The target is an exosortase system-associated protein of the TIGR04073 family, from Methylococcaceae. Its binding site consists of a largely hydrophobic helical surface, edged by charged residues, and a neighbouring loop. The binder is a 117-residue nanobody. All structures and binding effects described here are computed, and none has been measured.

Target sequence: MKQFRTLTLATAFALMTLASGAQADSAQKFGRGLAGMTCGVLELPGNIVKETRAKGPIGIPVGLALGVGMIVTRELVGVYEFLTAPFPVPPGFRPILSPEYPWDYFK

Starting nanobody: QVQLQESGGGLVQAGGSLRLSCAASGSSIIGYLLGWYRQAPGKQRELVAVIHLTTGFYADSVKGRFTISRDNAKNTVYLQMDSLRPEDTAVYYCNAEHTLPGDDDYWGQGTQVTVSS

Predicted structure:
């Protein structure tokens, strides 16, 4: 009986320590999802900046076209990451979009 | 991942026409912003045209003379060059930029276009 209780406590303790890393990654995915849902409109000026830096003045209309699509994409991915935050999907809790946060376009 | 191969370059007289092709392999072009760039000797590379979905965007120097198009079934992007001028002489490069994650650009090897007067 003492050996079973000790083994049960050690197993529970080991599971709690293993889950700590998953909780941190899950929290990052949750926060990333919220950032995408709340700041997704930044995709428009962000893509304009990105494309203008790469292509010159023609990048303005190109960035506008891409940015409109990316607002929708960022919002949908944000909802996905928010709702699935406890689960490692994709494996390793990896970001789905690049840049990882909508404000990263302006760095 | 995506490999691009240009073709259709060559020598043409001023006022002539030429059609460049850029065949993609390794992945479908559907999720990409596709473009043509050119670099004349002693000059910096400049954007010629870009296509997003079905909409083409053009540099002012080629607007009305060049037409960019794509054929998703053949996984190919085209540049129709009409009313060619000697200043259009350059190496033309195909470019693919992914519109979703993974911001790496892909470039072709280039094809020479020479317009004689």
């Amino acid at each position: 009986m003492k050996q079973f209780r000790t083994l049960t406590l050690a197993t529970a303790f080991a599971l709690m320590t293993l889950a700590s890393g998953a909780q941190a990654d899950s929290a990052q995915k949750f926060g990333r999802g919220l950032a995408g849902m709340t700041c997704g409109v930044l995709e428009l000026p962000g893509n304009i900046v990105k494309e203008t830096r790469a292509k010159g003045p023609i990048g303005i209309p190109v960035g506008l076209a891409l940015g409109v699509g990316m607002i929708v994409t960022r919002e949908l991915v944000g909802v996905y990451e928010f709702l699935t935050a406890p689960f490692p999907v994709p494996p390793g809790f990896r970001p789905i979009l690049s840049p990882e946060y909508p404000w990263d376009y302006f760095k | 991942q995506v490999q691009l191969q240009e073709s259709g370059g060559g020598l043409v007289q001023a006022g002539g026409s030429l059609r460049l092709s850029c065949a993609a392999s390794g992945s479908s072009i559907i999720g990409y912003l596709l473009g043509w760039y050119r670099q004349a000797p002693g000059k910096q590379r400049e954007l010629v045209a870009v296509i997003h979905l079905t909409t083409g965007f053009y540099a002012d120097s080629v607007k009305g003379r060049f037409t960019i198009s794509r054929d998703n079934a053949k996984n190919t992007v085209y540049l129709q060059m009409d009313s060619l001028r000697p200043e259009d002489t350059a190496v033309y490069y195909c470019n693919a930029e992914h519109t979703l994650p993974g911001d790496d650009d892909y470039w072709g090897q280039g094809t020479q276009v020479t317009v004689s007067s």

Numbering runs sequentially along each chain and follows no antibody scheme. At the start, binder L33 (CDR1), L47 (framework), and H52 and F57 (CDR2) cover target K55, I58, P61, V62, A65 and L66. In CDR3, T99 and L100 rest on target L66 and M70, while E97 forms salt bridges with target K50 and K55, close to the like charge of target E51. Each candidate carries swaps in the binder and is compared with the parent sequence, the best design up to that point.

The candidate L33I+F57M+Y58L ranks worse than the starting design. In the parent, binder L33 lies against target V62, F57 covers target I58, P61 and V62, and Y58 grazes target I58. The candidate cannot be placed with confidence, so its contacts are unknown. All the new side chains are hydrophobic, which suggests that shape matters here as well.

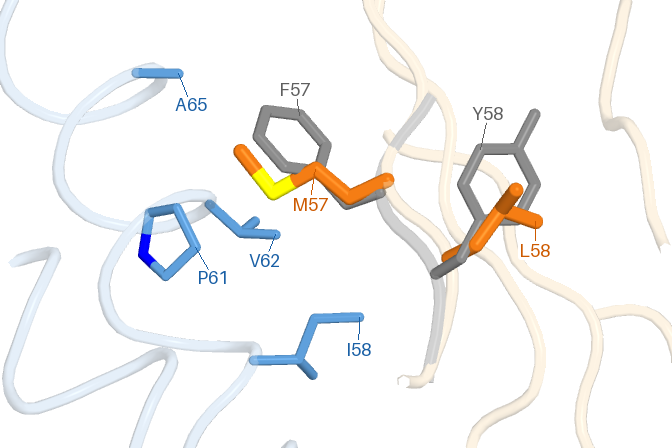
F57M and Y58L are overlaid on the parent's pose near target I58, P61, V62 and A65, with old side chains gray, new ones orange and target residues blue. Each close-up shows one of several predicted models, with close polar atoms joined by dashes; the description keeps to bonds found in a majority of the models.

T55L+G102P is predicted to boost binding. In CDR2, binder L55 just reaches target A65, where threonine had no stable contact. In CDR3, P102 gives up glycine's marginal contact with target S98, and binder E97 loses its salt bridge to target K50. These contacts hardly explain a gain, although proline may stiffen the loop. Both swaps enter the parent sequence.

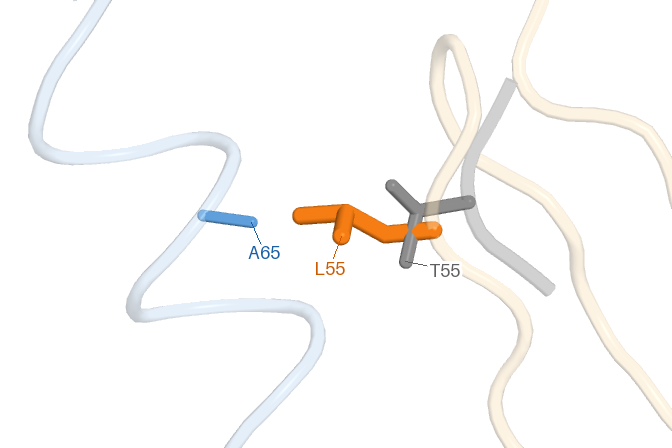
T55L is shown beside target A65.

With L33Y+F57K+Y58D, computed binding goes down sharply. No reliable pose emerges. The swaps enlarge the binder side chain that sat on target V62 and introduce charges beside target I58 and P61, either of which could disrupt a close, nonpolar fit.

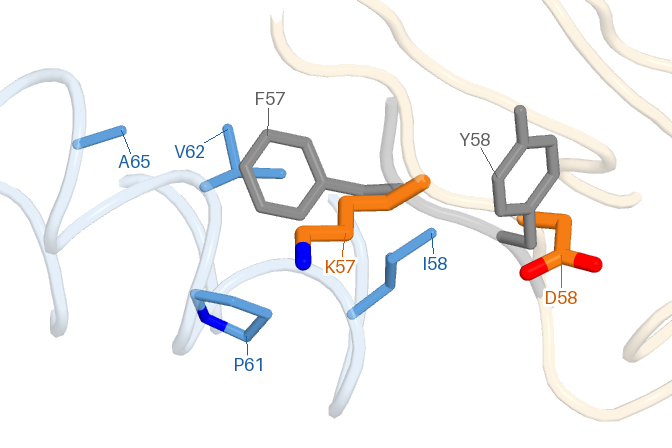
F57K and Y58D are overlaid on the parent's pose near target I58, P61, V62 and A65.

L100P+P101R+D103E, all in CDR3, is expected to give a stronger binder. Binder position 100 exchanges light contact with target M70 and T73 for a backbone-to-backbone hydrogen bond with target S98. Where P101 lay against target L97 and S98, arginine hydrogen-bonds to the backbone of target P95 and I96. The longer E103 hydrogen-bonds to target S98, which aspartate only brushed. Binder P102 also settles against target K50 and S98, and E97 regains its bridge to target K50. Polar pairing with the target loop plausibly explains the gain, and the swaps are carried forward together.

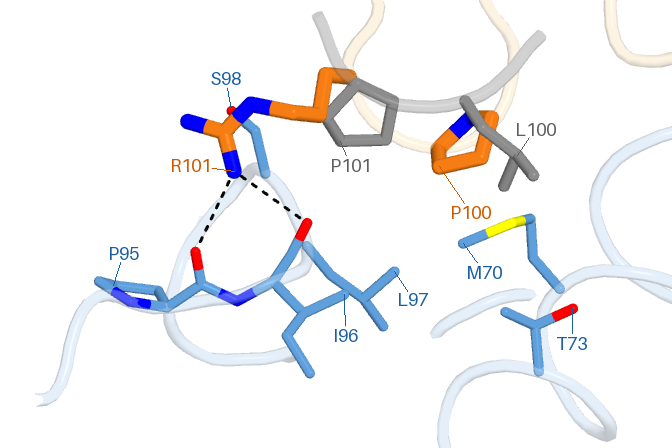
P101R and L100P are shown with target M70, T73, P95, I96, L97 and S98.

L55T+P100L+E103Y leaves the ranking essentially unchanged. Binder T55 loses the slight contact with target A65, and Y103 only skims target S98 and P99 in place of a hydrogen bond. Binder L100 packs against target M70 and L97 and keeps the backbone bond to S98, so that bond does not require proline. Gains and losses may cancel, and the parent stays.

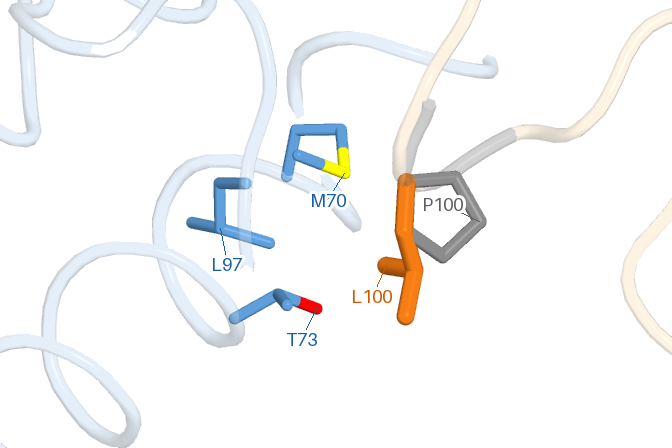
P100L is shown with target M70, T73 and L97.

I30V ranks about level with the parent. Neither side chain at this CDR1 position makes lasting contact with the target, so removing a methyl group probably matters little. The swap is not kept.

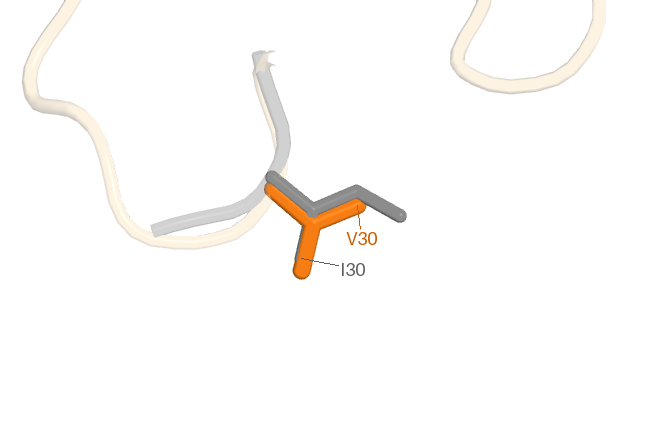
I30V is shown with no target residue close enough to draw.

V50I+R101L+P102L is far inferior by the score. In CDR2, binder I50 adds target K55 to valine's contact with target V62. Leucine at 101 cannot donate side-chain hydrogen bonds to the backbone of target P95 and I96, and merely grazes I96. Binder L102 keeps target S98 but leaves K50, and the bonds from binder P100 and E103 to target S98 also vanish. The extra packing seems a poor exchange for this polar network.

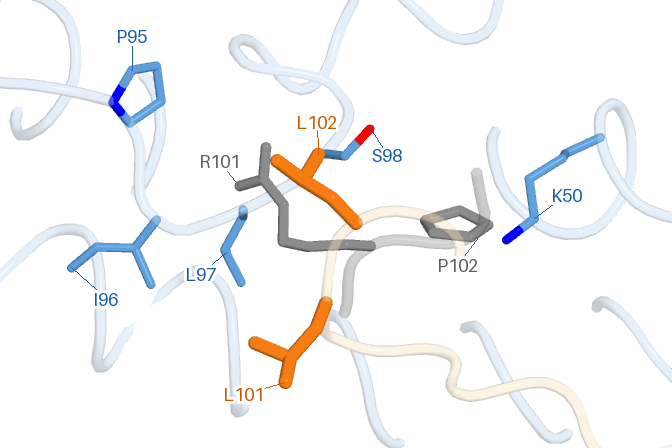
R101L and P102L are shown with target K50, P95, I96, L97 and S98.

F57Y+Y58D+T99L is predicted to diminish binding greatly. Binder Y57 still covers target I58, P61 and V62, D58 still brushes target I58, and L99 meets target L66 as threonine did. The contacts therefore do not explain the drop. A hydroxyl or carboxylate beside nonpolar surface may be costly to shield from water.

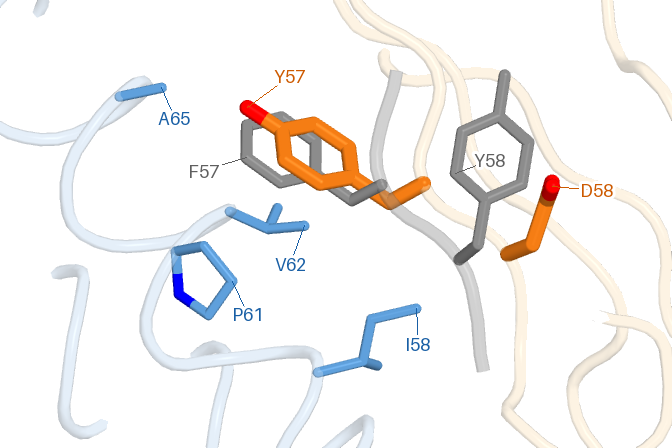
F57Y and Y58D are shown with target I58, P61, V62 and A65.

Y58L+P100R+P102D is expected to make a weaker binder. Binder L58 loses touch with target I58, and D102 trades proline's packing on target K50 and S98 for a faint contact with S98. Binder R100 retains the backbone bond and lies against target L97. The pose shifts: binder L33 gains target L66, L47 moves from target K55 toward P61 and V62, and F57 leaves target I58 and V62. This displacement may account for the decline.

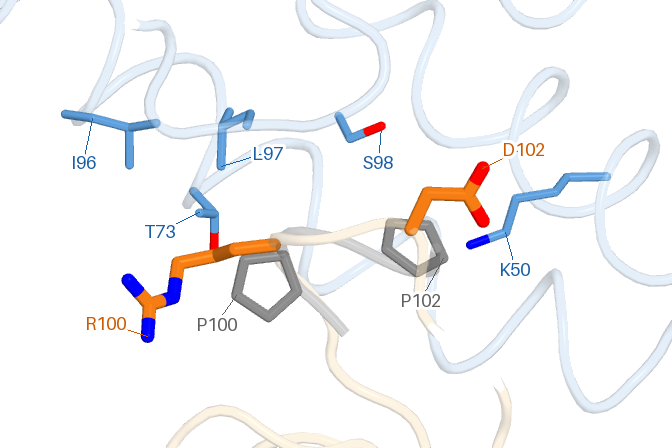
P100R and P102D are shown with target K50, T73, I96, L97 and S98.

E103Q makes no appreciable difference to computed binding. Glutamine hydrogen-bonds to target S98 just as glutamate does, so the negative charge appears dispensable. The parent keeps E103.

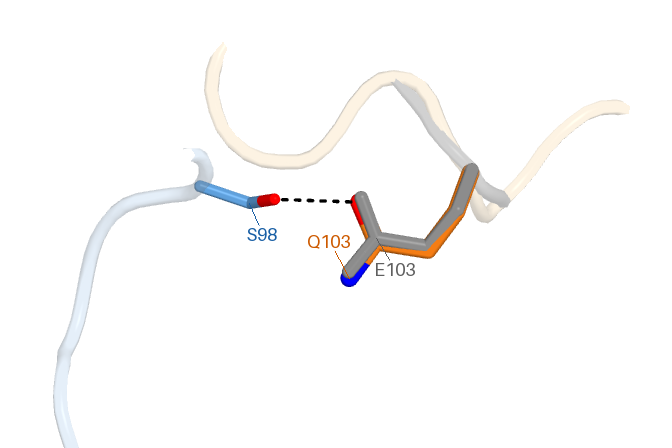
E103Q is shown beside target S98.

L33N+Y58H+R101Y ranks much worse. The model finds no dependable placement for it. Asparagine replaces the binder leucine on target V62, histidine replaces the tyrosine near target I58, and tyrosine replaces the arginine bonded to target P95 and I96. Both parts of the site may be disturbed, but no single swap can be blamed.

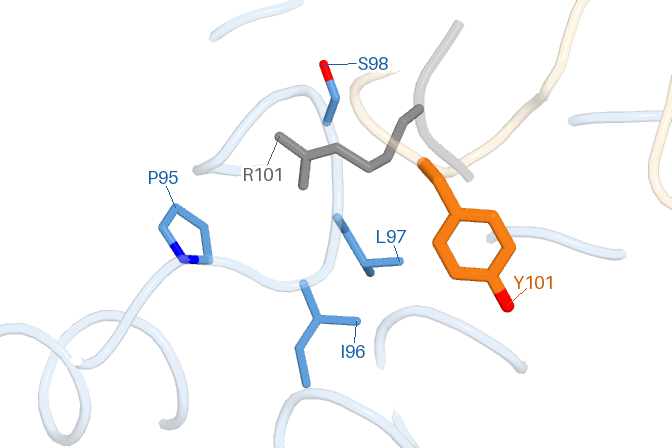
R101Y is shown with target P95, I96, L97 and S98.

L33E alone sends computed binding steeply down. Glutamate forms a salt bridge with target K55, and binder V50 gains contact with that lysine. However, the packing on target V62 is lost and the new carboxylate lies near target E51. Lost hydrophobic contact and charge repulsion probably outweigh the salt bridge.

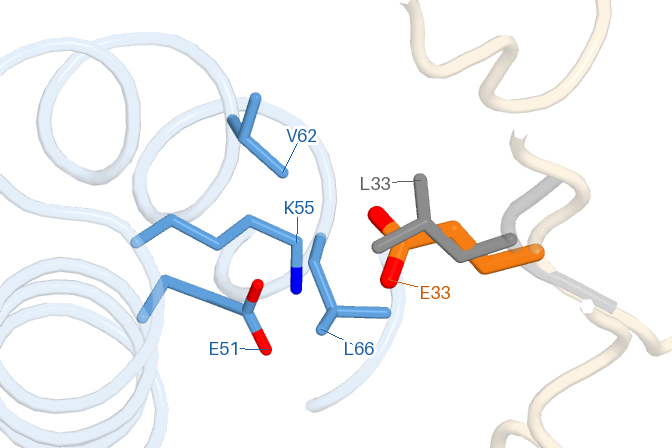
L33E is shown with target E51, K55, V62 and L66.

D105N is superior by the score. Neither residue at this CDR3 position touches the target steadily, and binder E97 loses its salt bridge to target K55, so the contacts offer no explanation. Removing a charge from an acidic loop may help indirectly. The swap joins the parent sequence.

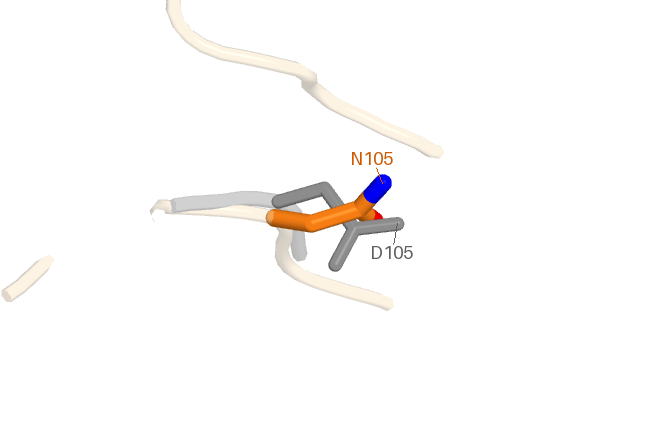
D105N is shown with no target residue near enough to draw.

For L33F+F57L+E97A, predicted binding falls a long way. The pose is too uncertain to assign contacts. The swaps put a bulkier group where binder L33 met target V62, remove the ring spanning target I58, P61, V62 and A65, and delete the carboxylate paired with target K50. Any relief of repulsion from target E51 seems insufficient to compensate.

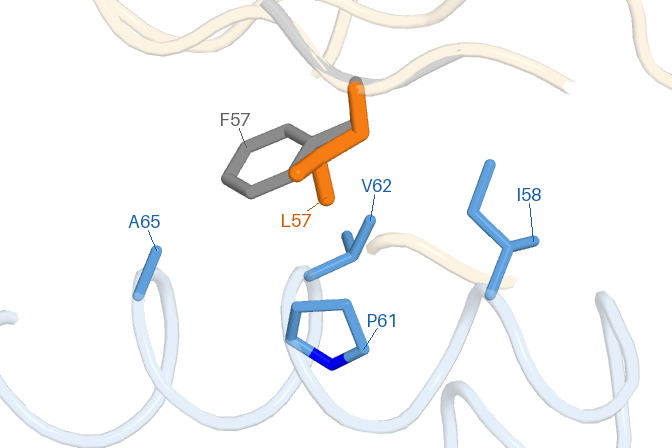
F57L is overlaid on the parent's pose near target I58, P61, V62 and A65.

L55V+F57M+R101V is expected to be a far weaker binder. It too lacks a trustworthy pose. Binder L55 only grazed target A65, so the likelier causes are the loss of the F57 ring from the helical surface and of the R101 bonds to target P95 and I96.

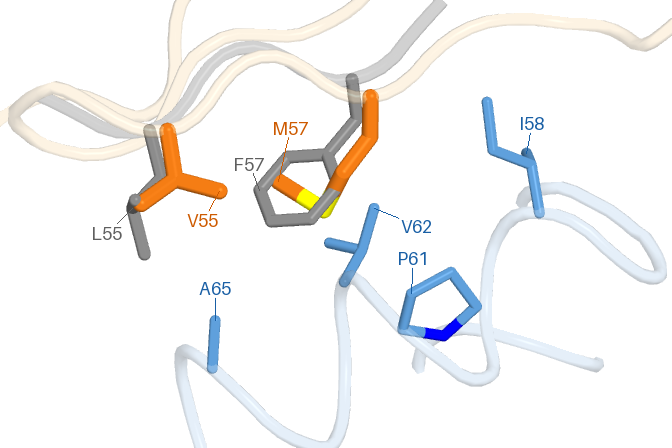
F57M and L55V are shown with target I58, P61, V62 and A65.

T99Y+P102D ranks well below the parent. Binder Y99 adds target L66 to threonine's contact with M70, whereas D102 holds only loosely to target K50 and S98. Binder E97 regains target K55 and R101 gains a backbone hydrogen bond to target S98, but E103 loses its bond to that serine. A bulky tyrosine or the missing proline may unsettle CDR3 despite the added contacts.

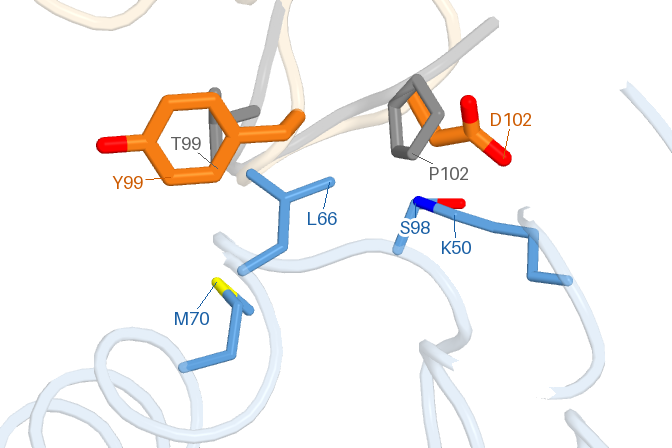
T99Y and P102D are shown with target K50, L66, M70 and S98.

The best design overall carries T55L+L100P+P101R+G102P+D103E+D105N. It ranks far better than the start, and its predicted interface is confident.

Final nanobody: QVQLQESGGGLVQAGGSLRLSCAASGSSIIGYLLGWYRQAPGKQRELVAVIHLTLGFYADSVKGRFTISRDNAKNTVYLQMDSLRPEDTAVYYCNAEHTPRPEDNYWGQGTQVTVSS

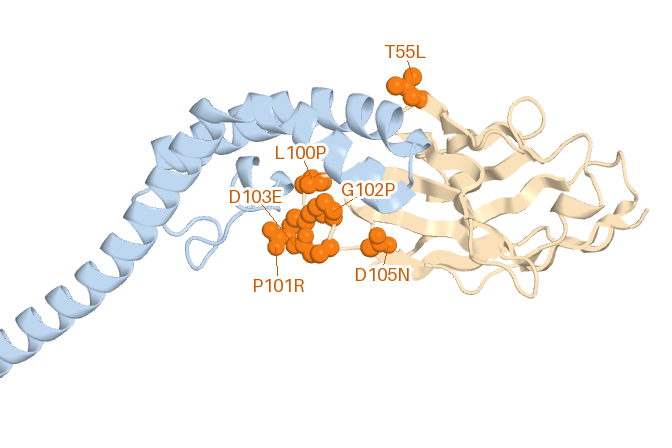
The final complex is shown with the target pale blue, the binder pale orange and side chains that differ from the start as orange spheres.

Against the target helices, the predictions favor a close, mostly nonpolar fit: binder L33 and V50 on target V62, L47 on K55 and I58, H52 on A65 and L66, F57 across I58 to A65, and T99 on M70. Leucine at 33 and phenylalanine at 57 are best retained, since every candidate replacing either ranks worse, although only L33E is tested alone. Binder E97 supplies an acidic partner for target K50.

At the target loop, the predictions favor hydrogen bonding, with binder R101 reaching the backbone of target P95 and I96, and P102 seated against target K50 and S98. Position 100 bonds to target S98 through its backbone, and 103 can use glutamate or glutamine. Neutral asparagine is preferred to aspartate at 105. The changes to avoid are a negative charge at 33 and, on the weaker evidence of combined swaps, replacing Y58, R101 or P102 or enlarging T99. An extra salt bridge or hydrophobic contact is not expected to help when it costs the existing fit.